# Designing a nanobody against a HigA antidote protein

A lone tryptophan stands out in the patch of helix and loop that this nanobody covers, surrounded by leucines, phenylalanines and aspartates. The target is an addiction module antidote protein of the HigA family, from Pseudomonadota. Every structure and outcome below comes from computation, and none rests on a binding experiment.

Target sequence: MSREVALVHPGEILLKDWLEPLGISQYALANAIGVPRRRINEIVRGQRAISADTATRLGAFFDVDAQGWLALQAWGIG

Starting nanobody: QVQLVESGGGLVQAGDSLRLSCAASGLDSSSYRRGWFRQAPGREREFVASISWSGDAFYGTDSVKGRFAISRDNAKNTMYLQMNSLKPEDTAVYYCAAWKRASFGPPIVYWGQGTQVTVSS

Residues are numbered sequentially along each chain, with no antibody numbering scheme. At the start, the binder's F37, F47 and F58 lie against hydrophobic target residues, while its CDR3 loop reaches the target's tryptophan, W18. Each mutant is made from the best design so far and compared with it.

## 1. What does P107->A do in CDR3?

It is predicted to be beneficial. The proline rests on the target's W18 and L22. Alanine keeps the W18 contact and adds a backbone-to-backbone hydrogen bond with the target's D17, plausibly because it has the amide hydrogen that proline lacks. The substitution is carried forward.

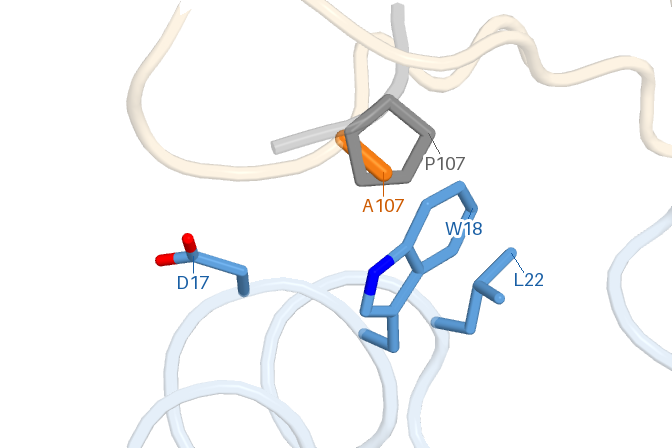
P107->A beside the target's D17, W18 and L22, with the old side chain gray, the new one orange and target residues blue. Here and below, any dashes link polar atoms that lie close in one sampled model; only those that persist from model to model count as bonds in the text.

## 2. How do R33->F and F58->L fare together?

This mutant is a far poorer predicted binder. In CDR1, R33 forms a salt bridge with the target's D63, which phenylalanine cannot do. In CDR2, F58 covers the target's A32, A60 and F61. The mutant cannot be placed reliably on the target, so its contacts are unknown and either substitution could be responsible.

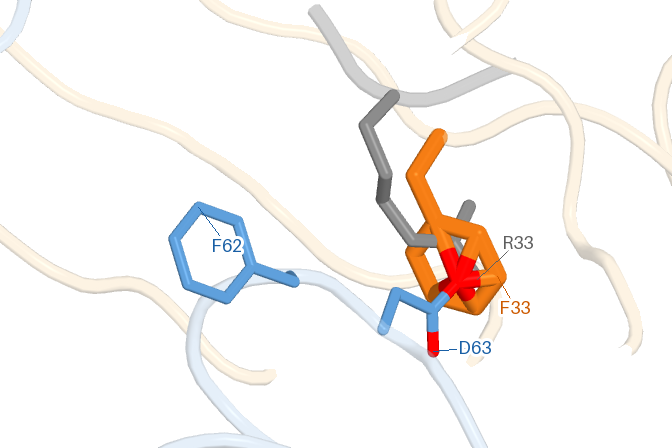
R33->F with the target's F62 and D63.

## 3. What comes of S50->G, G105->D and P106->R?

The trio is expected to hurt badly. Position 50 in CDR2 loses its faint touch on the target's F61. In CDR3, D105 hydrogen-bonds through its backbone to the target's W18, and position 106 moves from the target's P21 to D17. An aspartate near that acidic residue may be unfavorable, but the three effects cannot be separated.

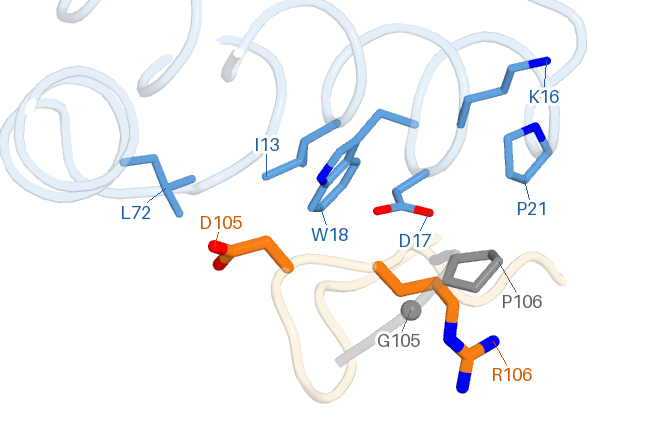
P106->R and G105->D with the target's I13, K16, D17, W18, P21 and L72.

## 4. What if F58->A accompanies P106->R?

The pair is predicted to be strongly deleterious. R106 forms a salt bridge with the target's D17, and the binder's G105 gains a backbone hydrogen bond to W18. However, A58 reaches only the target's F61, leaving A32 and A60 behind. Losing the ring's broad hydrophobic cover is a plausible cost, though it is not tested alone.

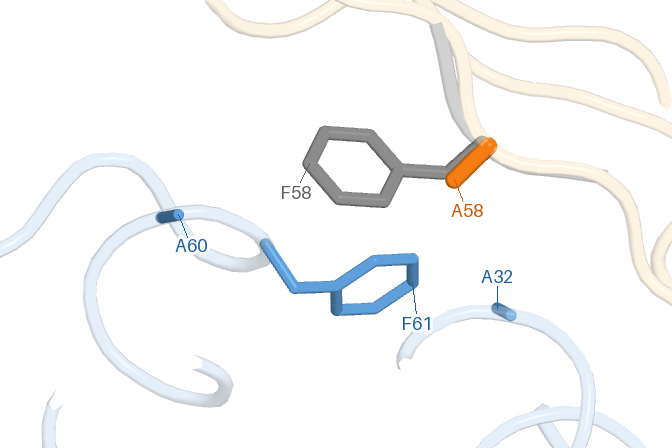
F58->A with the target's A32, A60 and F61.

## 5. What happens in CDR2 with W53->K and Y59->F?

The result is a better predicted binder. W53 only grazes the target's D63, whereas K53 lies against it and hydrogen-bonds to it through the binder's backbone. Lysine also suits an acidic neighbor. Position 59 goes from light contact to backbone hydrogen bonds with the target's N31 and A32. Both substitutions are kept, with the credit unassigned.

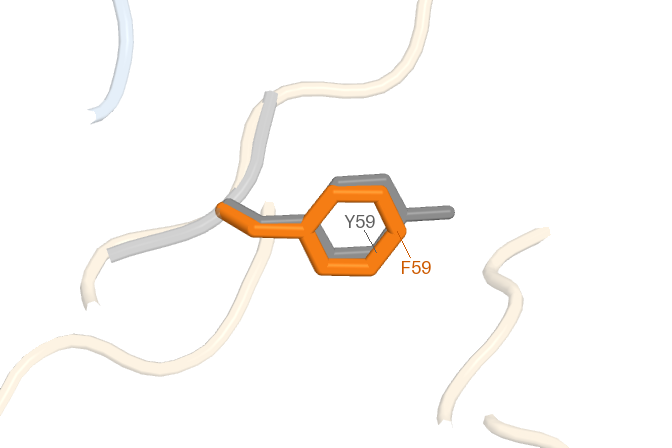
Y59->F, with no target residue near enough to be drawn.

## 6. What difference does F58->Y make?

The change is predicted to be neutral. Tyrosine covers the same target residues, A32, A60 and F61, so the ring seems to do the work and the hydroxyl adds nothing evident. F58 stays.

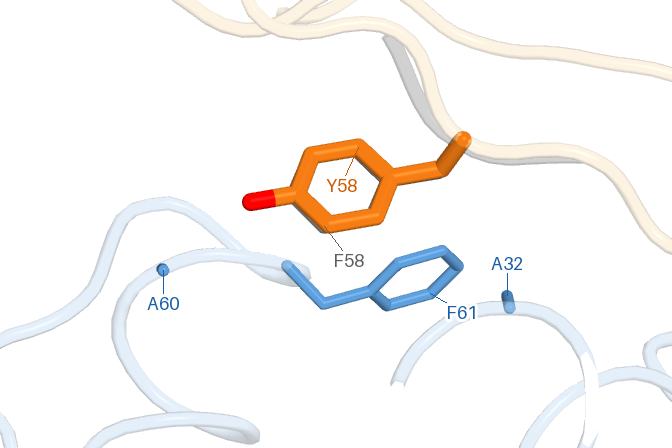
F58->Y with the target's A32, A60 and F61.

## 7. Where do F59->Y and V109->Y lead?

They are expected to hurt. Restoring tyrosine at 59 keeps the backbone bond to the target's N31 but loses the one to A32. In CDR3, Y109 meets the target's P21 and L22 as valine does, while the binder's P106 loses P21. The lost bond or the added bulk could be the cause.

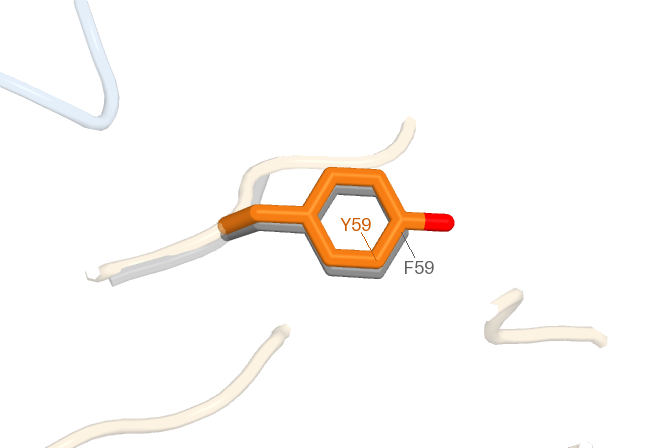
F59->Y, with no target residue within drawing range.

## 8. How does F58->Y behave alongside K100->R?

No clear change in binding is predicted. Y58 stays on the target's A32 and F61 but leaves A60, and neither basic side chain at CDR3 position 100 holds a lasting contact. The backbone bonds from the binder's K53 to D63 and F59 to A32 disappear at no apparent cost. Neither substitution is kept.

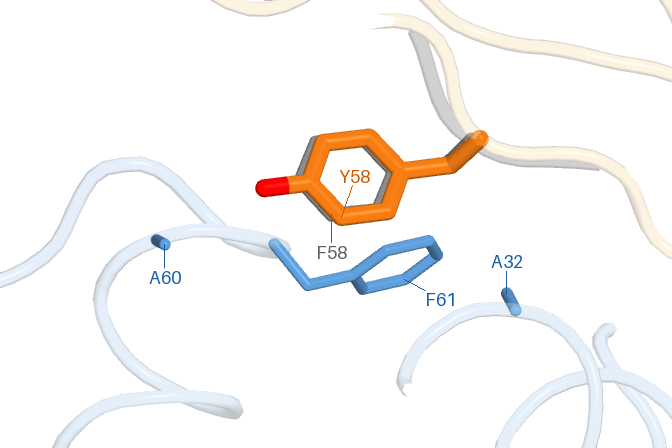
F58->Y shown against the target's A32, A60 and F61.

## 9. And what about F58->Y with P106->R?

This combination is predicted to be deleterious. Y58 keeps the ring's usual contacts, while position 106 trades the target's P21 for D17 without forming a salt bridge. The binder's K53 gains a salt bridge to D63, but the same two backbone bonds vanish. Since F58->Y alone is predicted to be neutral, the arginine is the likelier cause in this setting.

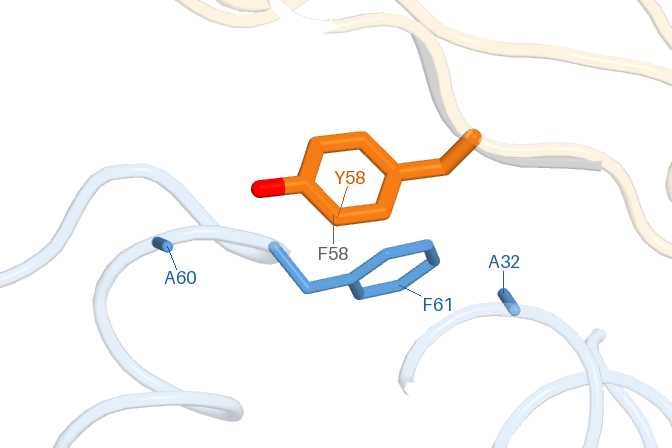
F58->Y next to the target's A32, A60 and F61.

## 10. How does CDR3 respond to W99->F and A107->K?

A much poorer predicted binder results. F99 still meets the target's L22. K107 touches the target's W18 but loses alanine's backbone bond to D17, and the binder's R101 shifts from W18 to D63. A long side chain at 107 may unsettle the loop, though the smaller ring at 99 could also contribute.

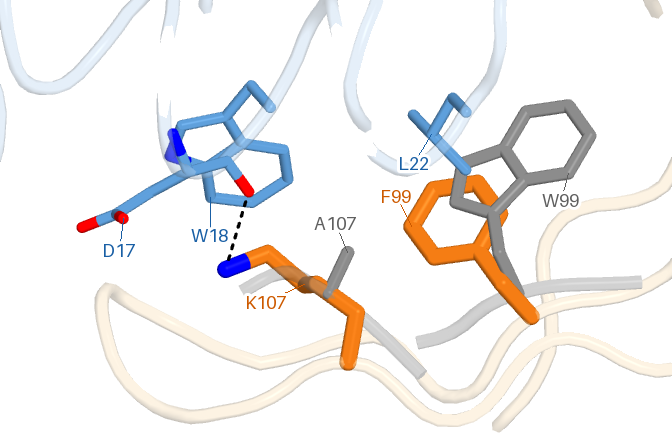
A107->K and W99->F with the target's D17, W18 and L22.

## 11. What is the effect of S31->L with K100->R?

They are expected neither to help nor to hurt. Binder positions 31, in CDR1, and 100 have no persistent target contact before or after, which probably explains the indifference. Both are set aside.

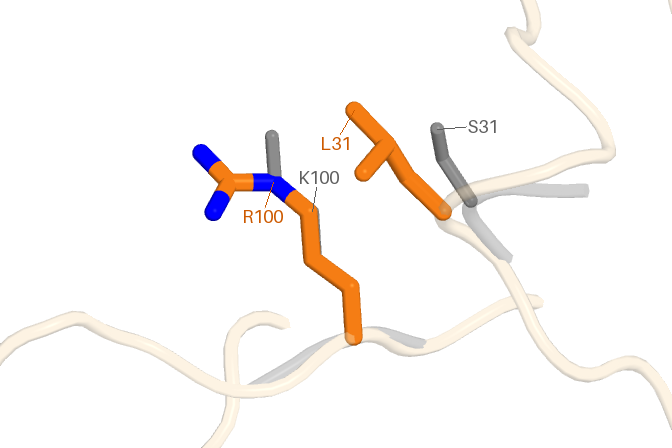
K100->R and S31->L, with no target residue close enough to show.

## 12. What follows from F58->L, G105->F and A107->T?

The set is predicted to be highly deleterious. It removes the ring that covers the target's A32, A60 and F61, and enlarges two small CDR3 residues beside the target's D17. No dependable model of the complex emerges. Both mutants carrying L58 share this fate, which casts suspicion on the leucine without isolating it.

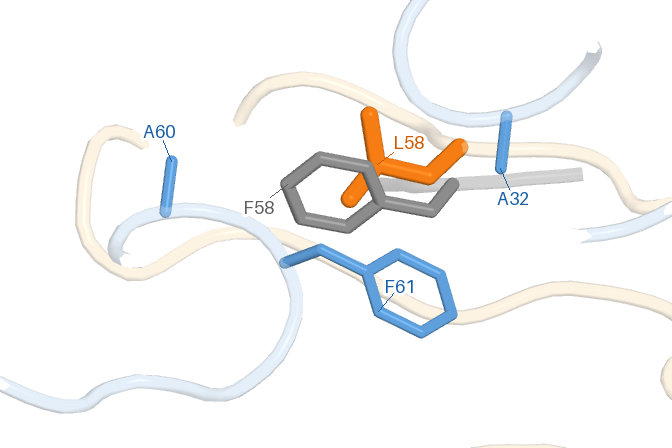
F58->L with the target's A32, A60 and F61.

## 13. What do R33->G, R101->E and P106->R do together?

They are expected to help, and all three are carried forward. G33 gives up arginine's salt bridge to the target's D63 and hydrogen bond to the F61 backbone. The binder's K53 now forms a salt bridge with D63, and its W99 hydrogen-bonds to the target's F62 backbone, perhaps using the vacated space.

In CDR3, R106 forms a salt bridge with the target's D17, and G105 gains a backbone bond to W18. E101 stays on W18, although it sits near the like charge of the target's D65. R106 appears earlier only in poorer predicted binders, so its value may depend on its companions.

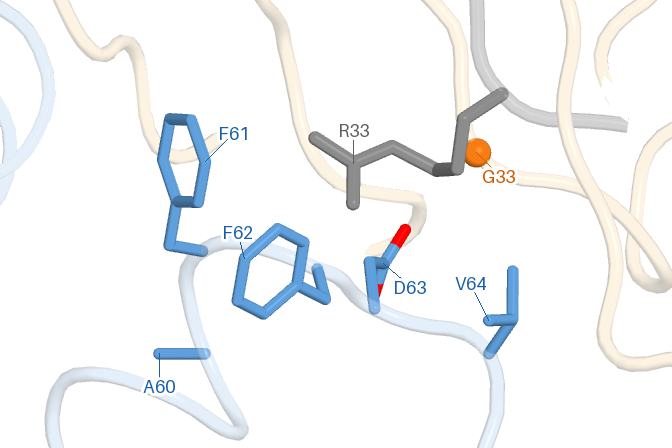
R33->G with the target's A60, F61, F62, D63 and V64.

## 14. How does F58->Y do in this new setting?

Once more it is predicted to be neutral. Either ring spans the target's A32, A60 and F61, and phenylalanine is retained.

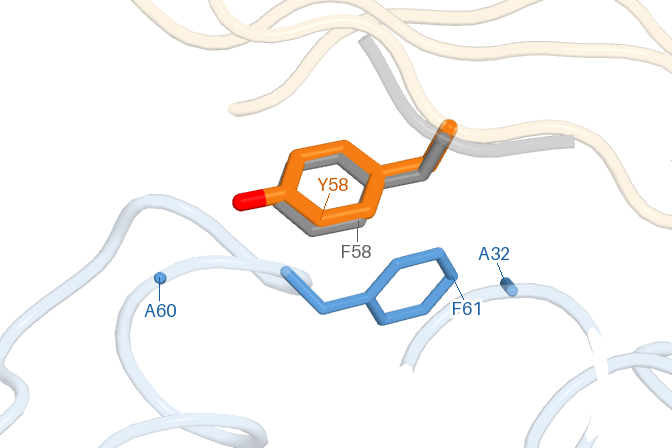
F58->Y beside the target's A32, A60 and F61.

## 15. What does K100->L change?

Predicted binding stays about level. Lysine brushes the target's V64, leucine brushes V64 and W18, and the binder's W111 gains contact with the target's L22. Position 100 seems too peripheral for its charge to matter much, and lysine remains.

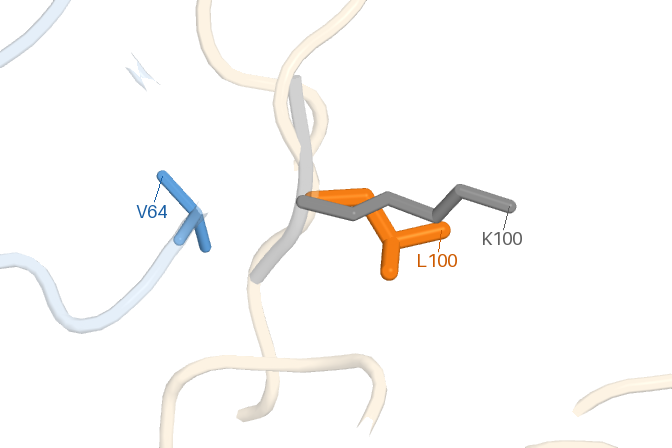
K100->L with the target's V64.

## 16. What happens with G33->V?

Valine makes a poorer predicted binder. Where glycine only skims the target's F62, valine rests against D63. The binder's W99 loses its bond to the F62 backbone, and its V109 leaves P21. That W99 bond is also absent with R33, suggesting that a side chain here gets in its way.

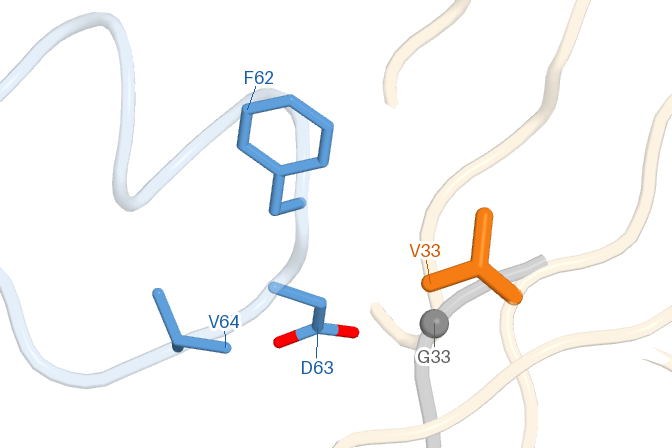
G33->V with the target's F62, D63 and V64.

## 17. How do R34->A, S50->F and K53->R turn out?

They are expected to hurt severely. In CDR1, A34 loses a faint contact with the target's D63, while R53 reproduces all of lysine's interactions there. F50 adds contacts with the target's L22, I24 and F61, but the binder's F59 loses its backbone bond to A32. The contacts hardly explain so large a drop, though F50 may crowd a surface already covered by the binder's F37 and F47.

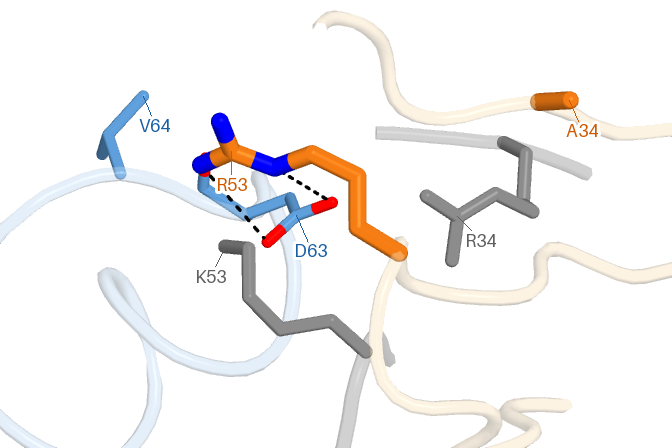
K53->R and R34->A with the target's D63 and V64.

## 18. What results from F59->L and G105->T?

The pair is predicted to be deleterious. L59 keeps the backbone bond to the target's N31 but, like tyrosine, lacks the one to A32. T105 preserves the backbone bond to the target's W18 and adds contact with L72. Losing the ring or glycine's flexibility could account for the decline.

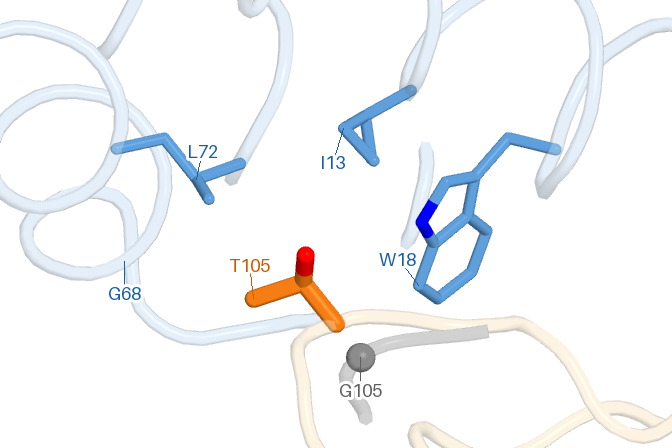
G105->T with the target's I13, W18, G68 and L72.

## What this target wants from a binder

The best design overall is mutant 13, which combines R33->G, W53->K, Y59->F, R101->E, P106->R and P107->A. It is a far better predicted binder than the starting nanobody, and its interface is modelled with confidence.

Final sequence: QVQLVESGGGLVQAGDSLRLSCAASGLDSSSYGRGWFRQAPGREREFVASISKSGDAFFGTDSVKGRFAISRDNAKNTMYLQMNSLKPEDTAVYYCAAWKEASFGRAIVYWGQGTQVTVSS

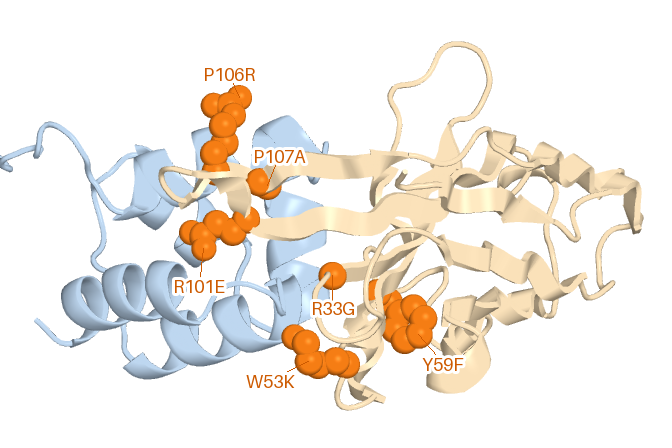
The whole final complex, with the target pale blue, the binder pale orange and side chains that differ from the start as orange spheres.

The predictions favor an aromatic ring, phenylalanine or tyrosine, at binder position 58 over the target's A32, A60 and F61. The binder's F37 and F47, never varied, extend this hydrophobic cover to L22, I24 and A28, while its W99 and V109 also meet L22. Alongside, the backbone of the binder's F59 and G60 binds the target's N31, and F59 also reaches A32.

Around the target's W18, the predictions favor small residues with an available backbone: alanine at binder position 107 and, less certainly, glycine at 105. They favor glycine over valine at 33, where it appears to leave room for W99. The binder's K53 and R106 answer the target's acidic D63 and D17, although R106 is favored only in the company of G33 and E101. Binder positions 31 and 100 seem to matter little.

The predictions disfavor mutants with a nonaromatic residue at 58, a replacement for F59, or added bulk at 50, 105, 107 or 109, though each of these comes with other substitutions. Extra contacts alone do not make a better predicted binder, particularly when they come at the expense of backbone hydrogen bonds.